Fitting a minibinder to a Clostridium botulinum phage protein

How does a small protein grip a helical surface where greasy side chains lie among charged and polar ones? This phage protein from Clostridium botulinum offers isoleucine, valine and tyrosine to cover, but also glutamate and lysine, which are costly to take out of water without a partner.

The target sequence: MTTKSKIVYHNPITEQDMTKSEYSLFVKALQFQKKYFQDIEDVILMNVSEEARKFIPETSVNFYEWKFNVVDKNDNFTGECSGFWKVINIVPSRINNRILLHEMIHAYESMLSDYKIEHEYLIVKLYQKLLSKIPNIIEIIEVDIDRDNREHTVFFLLKSLDIDLELRLPIGSIYGYGREELYKK

The starting binder, a minibinder of 68 residues: MRRRRRRKRRLTAKELLQIFDLVRKNIGTDDPEIKKAIRKQIIQILRAVYDGLDDDDEDFAFYYKLLE

A model of the two together, with the target as the first chain:
């Protein structure tokens, strides 16, 4: 009764606060959340009290506070995610689905910092799911571990591979930036 | 409250790879007693990060479901 009849909240940052490009990114992020990140949302929701659930939009557990910007940067910048500021920034010349998905994995890992057991559970679940689909997955994981990868954890790697397969993209497409050796053969 | 316990470190690379090996073995067997033993071994590794958790702790209930 209480959980099912409770309020569906809209994003508190309305369309009025966004440019057309930023709103388009926000709408895509909500669609991607439902399609590619529901596994993470479901695990987080298992630990949310009824009181806290009143603040959760129907389509996104944690993106109701996030801001999506299209930023004009000079050069070597593609996209970024700040968990502290709850911001995803994308350069206009680089707006595409893969970059948004890449930054959304960072956002979800930031959200999981408060759900440590759930974070580890998701790593195990992703490995189990991918084990039969990527024959050399353990070799890929070992290379990633050896790279001292502070910005792209094993969770990031496994989730990026999961999304590659869902989108029927070449292995490594979502991970992308500066780790091309993980994707070669 | 347990999530606020500061017992922490992250899993080491060795521990993570041990867990992945156990997951592979779990998928490779249909014997429910072997699966049960594997689940306990995974949870024992995870306990090295979280002091004071029991085998049947509700925090690990979804691991039991995931691993059969």

Every structure and every effect on binding here comes from computational prediction rather than laboratory measurement.

At the start, the binder's first helix sets Phe20 among target Ile123, Tyr127, Ile138, Ile141 and Val154. Its third helix brings Phe62, Tyr63 and Leu66 against target Tyr121, while binder Leu46 and Tyr50 meet target Glu120. Mutations are always in the binder, and each variant is compared with the parent, the best design so far.

1. Does Leu46Phe/Tyr63Asp/Leu66Gln make a better or a worse binder? A worse one, by prediction. Binder Tyr63 and Leu66 cover target Tyr121 and Val124, whereas their polar replacements only graze Tyr121 and leave Val124. Phe46 still meets target Glu120, but the binder shifts and loses contact with target Ile117 through its Asp59 and Phe62. Uncovering nonpolar surface is a plausible cost, though the mutations cannot be separated.

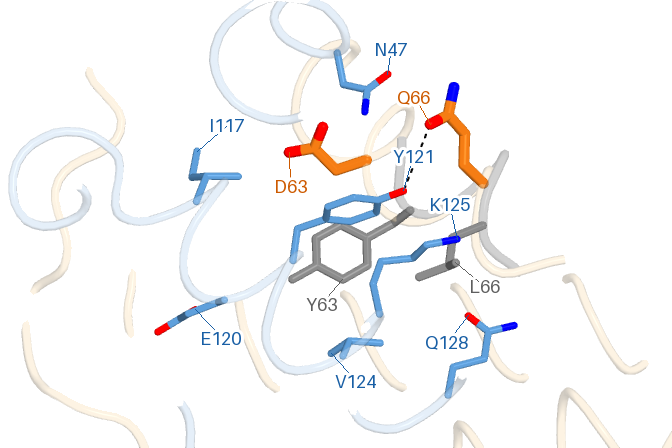
Leu66Gln and Tyr63Asp near target Tyr121, Val124 and Lys125, with old side chains gray, new ones orange and target residues blue. Each close-up shows one of several predicted models, with close polar atoms joined by dashes; the discussion ignores those that don't recur across predictions.

2. Does Leu16Lys/Phe20Leu/Tyr63Ser outperform the parent? No, it is predicted to underperform badly, and no reliable bound arrangement emerges. In the parent, Leu16 touches target Val154, Phe20 fills the neighboring hydrophobic patch, and Tyr63 hydrogen-bonds to the target backbone at Glu120 and Tyr121. Giving up rings on separate helices together may be too much.

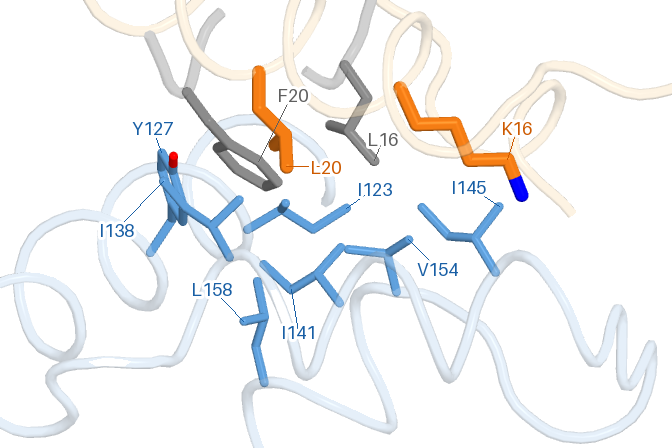
Phe20Leu and Leu16Lys with target Ile123, Tyr127, Ile138 and Val154.

3. Would Arg3Phe/Leu16Glu/Val49Ile be a gain or a loss? A large predicted loss, with no trustworthy placement on the target. In the parent, Arg3 has no steady partner and Val49 only brushes target Glu120. Leu16Glu alters the clearest contact, the one with target Val154, but this variant cannot establish that charge there is the cause.

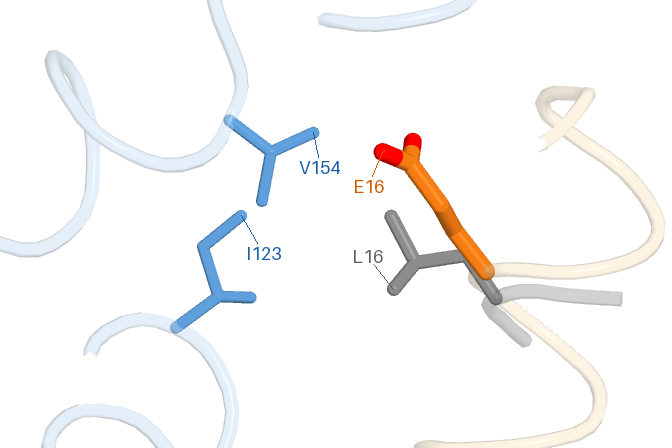
Leu16Glu with target Ile123 and Val154.

4. Is Ile19Met/Ile27Tyr/Tyr63Met a stronger binder? No, it is expected to be weaker. Met19 settles against target Val124, which Ile19 hardly reaches, but Tyr27 mostly loses Ile27's contact with target Gln128. Met63 still covers target Tyr121 and Val124, without the tyrosine's hydrogen bonds. A flexible chain may be a poor substitute for a flat ring here.

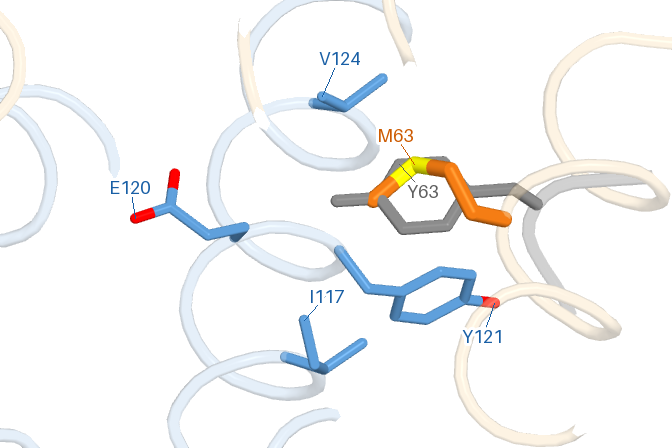
Tyr63Met with target Glu120, Tyr121 and Val124.

5. Is the binder better or worse for Arg3Leu/Tyr50Trp/Tyr63Phe? Better, in the prediction, and this becomes the parent. Trp50 keeps contact with target Lys116, Ile117 and Glu120, trading a hydrogen bond to the Ile117 backbone for one to Glu120. Phe63 lies against target Glu120, Tyr121 and Val124, suggesting that a ring can serve without its hydroxyl. Leu3 has no lasting contact. No single mutation can claim the gain.

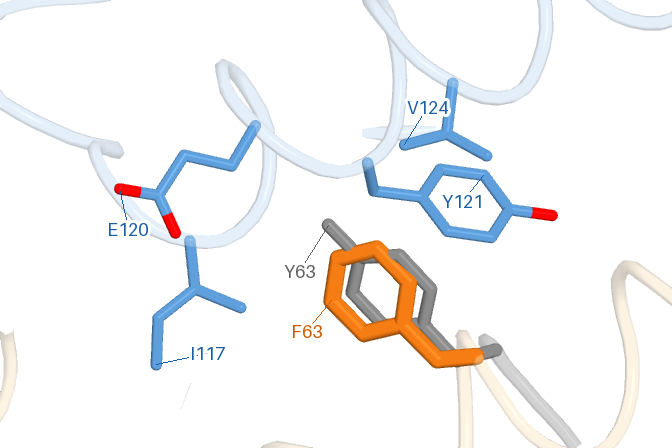
Tyr63Phe with target Ile117, Glu120, Tyr121 and Val124.

6. Can Leu16Asp/Phe20Leu/Leu66Val outperform this parent? No, the two are predicted to perform alike, and the parent stays. Asp16 still touches target Val154 but sits near the like-charged target Glu120. Leu20 gives up target Ile138, Ile141 and Val154 while gaining Val124, and Val66 retreats from target Lys125. Binder Arg10 escapes a close approach to target Arg150, which may compensate. So neither a charge at binder position 16 nor leucine at 20 is necessarily ruinous.

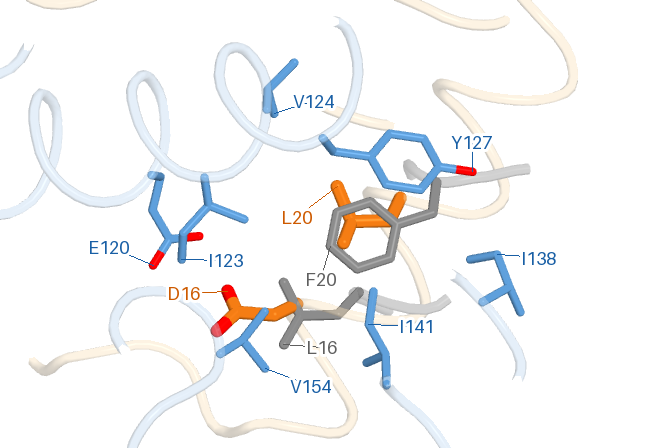
Phe20Leu and Leu16Asp with target Glu120, Ile123, Val124, Tyr127 and Val154.

7. Is Leu11Asn/Phe20Lys/Leu66Ile a gain or a loss? A heavy predicted loss, leaving the binder's position uncertain. In the parent, Leu11 only skims target Glu120, and Leu66, whose replacement is still hydrophobic, covers target Tyr121 and Val124. The likeliest trouble is Lys20, which would carry a charge into the patch around target Ile123 and Ile138. Leucine, tolerated there in variant 6, is at least nonpolar.

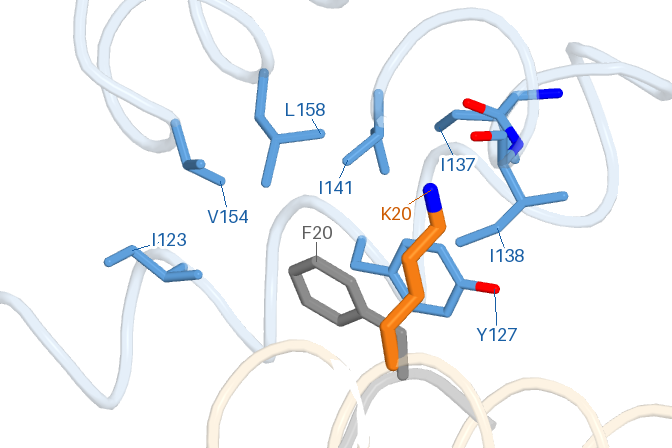
Phe20Lys, laid onto the parent's pose, with target Ile123, Tyr127, Ile138 and Ile141.

8. Does Leu17Thr/Leu46Asn bind more strongly? No, it is computed to bind far more weakly, without a dependable binding geometry. The parent's Leu17 rests against target Ile138 and Ile145, and its Leu46 lightly touches target Glu120. Threonine offers those isoleucines less nonpolar surface, and both replacements favor helices less than leucine does, so the interface or the fold could be suffering.

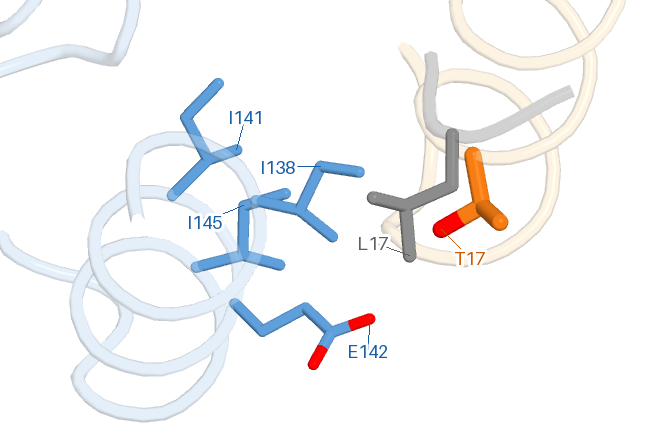
Leu17Thr with target Ile138, Ile141, Glu142 and Ile145.

9. Will Arg10His/Val23Phe/Phe62His make the binder better or worse? Much worse, by prediction, with no convincing complex. Replacing Arg10 should ease repulsion from target Arg150. However, Phe23 needs more room than valine against target Tyr127 and Gln128, and His62 puts a polar ring where phenylalanine meets target Met46, Asn47, Ile117 and Tyr121. Either could be responsible.

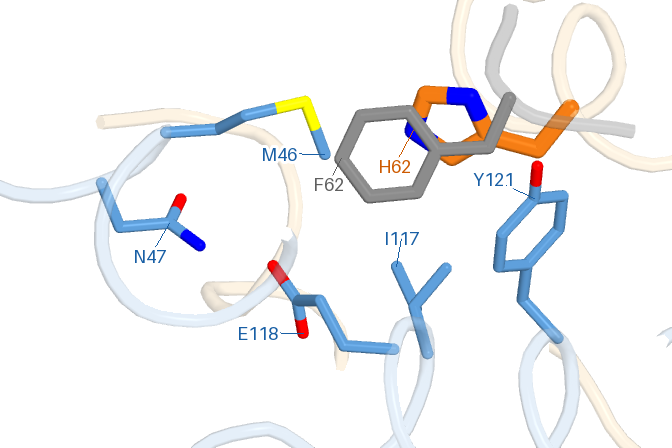
Phe62His with target Met46, Asn47, Ile117 and Tyr121.

10. Does Ile34Glu/Trp50Phe outperform the parent? Yes, it is predicted to, and both mutations are carried forward. Phe50 keeps tryptophan's contacts with target Lys116, Ile117 and Glu120 but drops the hydrogen bond, which therefore seems dispensable. Glu34 makes no steady contact with the target. Elsewhere, binder Leu17 reaches target Glu142 and binder Arg10 moves clear of target Arg150, so the benefit may be partly indirect.

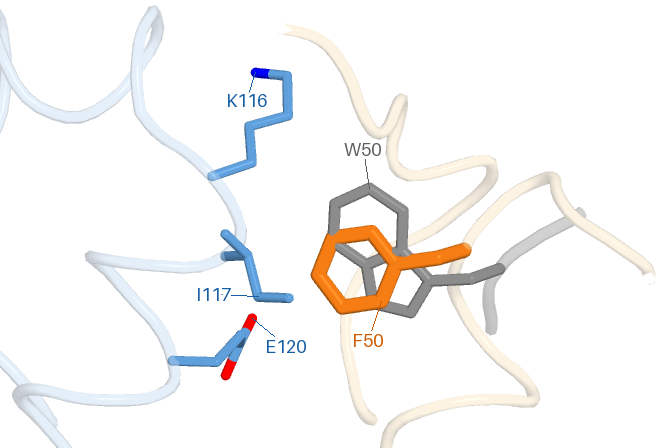
Trp50Phe with target Lys116, Ile117 and Glu120.

11. Do we gain or lose with Leu11Thr/Leu46Tyr/Val49Lys? We lose, according to the prediction. Thr11 and Tyr46 both hydrogen-bond to target Glu120, where the leucines simply touch it, and Lys49 finds no stable partner. Tyr46 also reaches target Val124, while binder Phe63 loses it. Added hydrogen bonds evidently guarantee nothing, perhaps because they replace bonds to water, and the contacts single out no culprit.

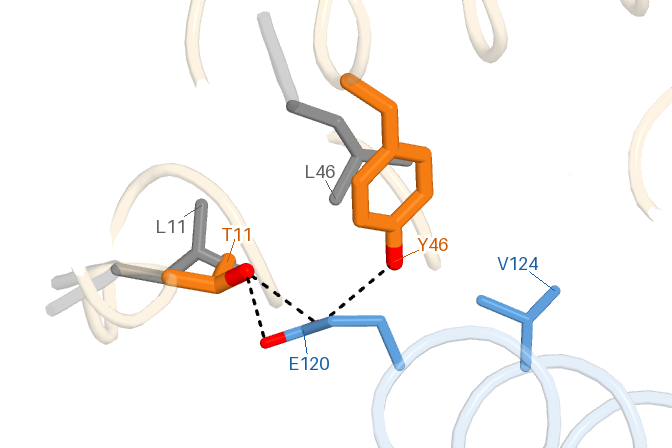
Leu46Tyr and Leu11Thr with target Glu120 and Val124.

12. Is Ala13Thr/Leu66Phe a stronger binder? No, it is predicted to be much weaker. Thr13 keeps alanine's contact with target Ile145, but binder Leu17 loses that residue. Phe66 lies against target Tyr121, Val124, Lys125 and Gln128, without the backbone hydrogen bond to Gln128 seen with leucine. Extra bulk may disturb the seating of either helix, though such modest contact changes hardly explain so large a drop.

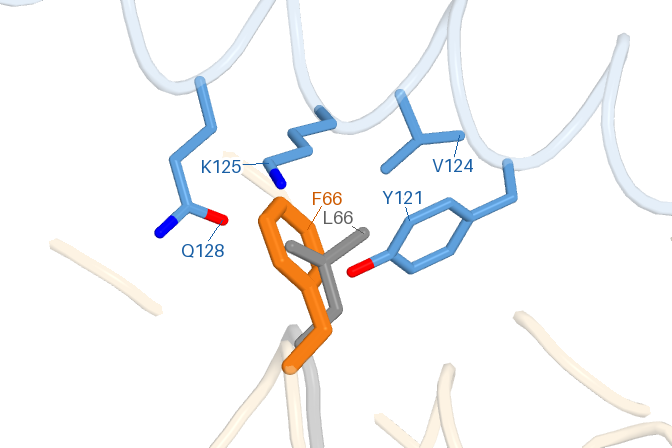
Leu66Phe with target Tyr121, Val124, Lys125 and Gln128.

13. Should we expect a better or a worse binder from Met1Gln/Leu16Ile/Phe62Tyr? The prediction is a worse one. Gln1 stays off the interface, Ile16 keeps the contact with target Val154, and Tyr62 retains target Met46, Asn47 and Tyr121 while adding a hydrogen bond to Asn47. The contacts do not account for the decline.

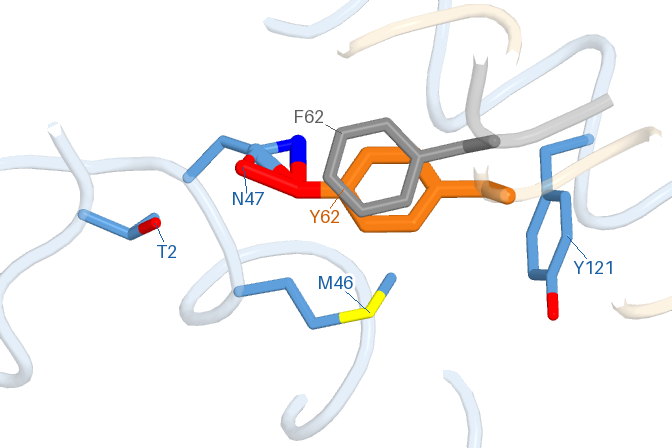
Phe62Tyr with target Met46, Asn47 and Tyr121.

14. Does Arg2Leu/Arg24Ser/Phe62Tyr do better than the parent? No, their predicted binding is comparable, so the parent is kept. Leu2 makes no regular contact, and Ser24 exchanges arginine's contact with target Leu131 for a hydrogen bond to target Tyr127. This time Tyr62 touches target Met46 and Tyr121 but not Asn47. Tyrosine can apparently be accommodated here, so it is hard to blame alone for variant 13.

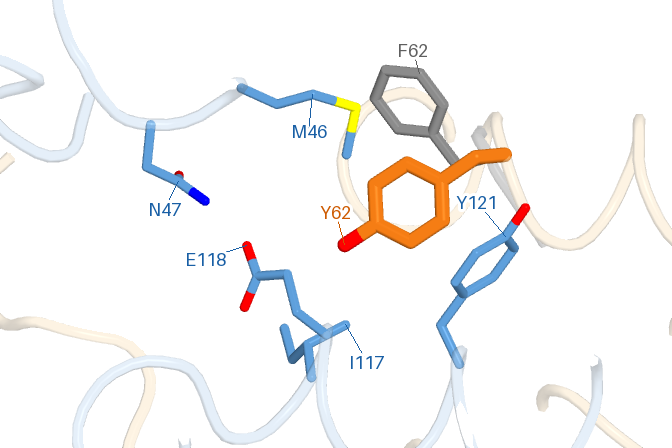
Phe62Tyr with target Met46, Asn47, Ile117, Glu118 and Tyr121.

15. Would Phe62Trp/Leu66Phe be a gain or a loss? A large loss is predicted. Trp62 keeps phenylalanine's partners and adds target Glu118, while Phe66 loses target Lys125 and the backbone hydrogen bond to Gln128. These enlarged side chains sit one helical turn apart and may crowd each other around target Tyr121. Leu66Phe, shared with variant 12, comes under suspicion.

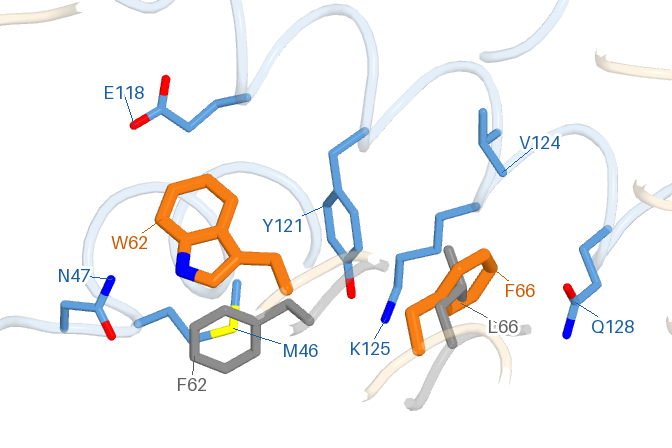
Phe62Trp and Leu66Phe with target Met46, Glu118, Tyr121, Val124 and Gln128.

16. Is Arg7Met/Leu46Tyr/Phe62Pro a stronger binder? Yes, stronger by prediction, and it becomes the parent. Met7 lies against target Lys116 and Glu120, giving up arginine's salt bridge, while Tyr46 hydrogen-bonds to Glu120. Pro62 keeps target Tyr121 but releases Met46 and Asn47, and binder Leu66 gains side-chain contact with target Gln128. Proline may suit the start of this helix. Tyr46 also appears in the unfavorable variant 11, so its effect probably depends on its company.

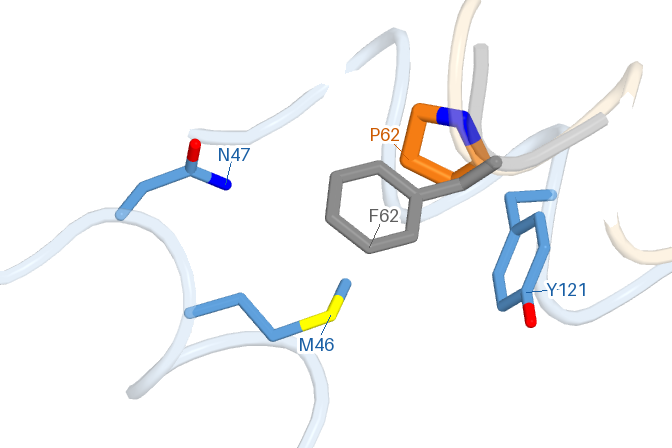
Phe62Pro with target Met46, Asn47 and Tyr121.

17. Does Phe63Tyr/Leu66Phe leave us with a better or a worse binder? A worse one, as modelled. Phe66 keeps leucine's partners, but Tyr63 leaves target Glu120 and Val124 for Val43, Met46, Ile117 and Glu118, hydrogen-bonding to Glu118. Binder Tyr64 moves onto target Tyr121 and Val124, and binder Pro62 loses Tyr121. The third helix appears to have turned, into a seemingly poorer fit.

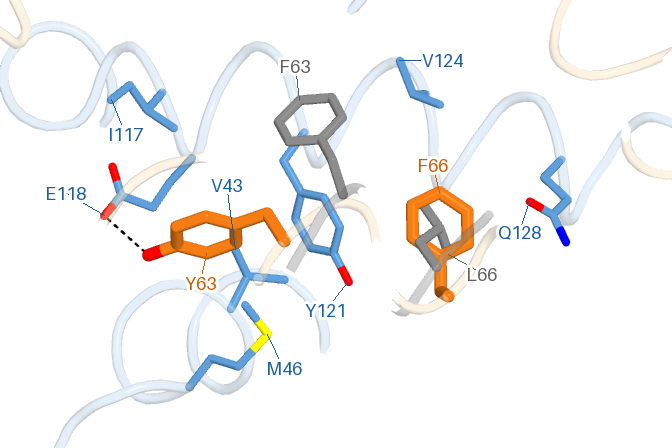
Phe63Tyr and Leu66Phe with target Met46, Glu118, Tyr121, Val124 and Gln128.

The best design is therefore variant 16, which differs from the start by Arg3Leu/Arg7Met/Ile34Glu/Leu46Tyr/Tyr50Phe/Phe62Pro/Tyr63Phe. Its interface is modelled with confidence, and it is predicted to bind far better than the starting binder.

Its sequence: MRLRRRMKRRLTAKELLQIFDLVRKNIGTDDPEEKKAIRKQIIQIYRAVFDGLDDDDEDFAPFYKLLE

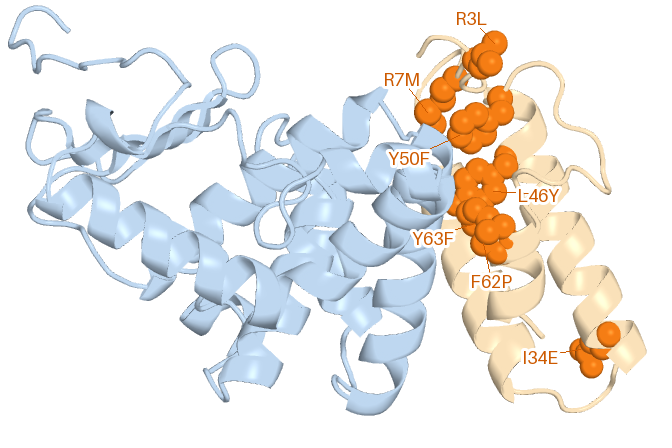
The whole final complex, with the target pale blue, the binder pale orange and side chains that differ from the start as orange spheres.

What, then, does this target want? The predictions favor nonpolar cover from the first helix: binder Phe20 among target Ile123, Tyr127, Ile138, Ile141 and Val154, flanked by Leu16 and Leu17, with small Ala13 at target Ile145 and Val23 against target Tyr127 and Gln128. Around target Lys116, Ile117 and Glu120, they favor phenylalanine at binder position 50, accompanied by Met7 and a hydrogen-bonding Tyr46. Over target Tyr121 and Val124, they favor binder Phe63 and a medium-sized aliphatic residue such as Leu66, while position 62 needs no aromatic ring and accepts proline.

Since mutations always arrive together, the cautions are inferences too. The predictions argue against lysine at binder position 20, threonine at 17, small polar residues at 63 and phenylalanine at 66, which fares poorly in every variant that carries it. On this surface they tend to favor well-fitted nonpolar side chains over added bulk or extra hydrogen bonds.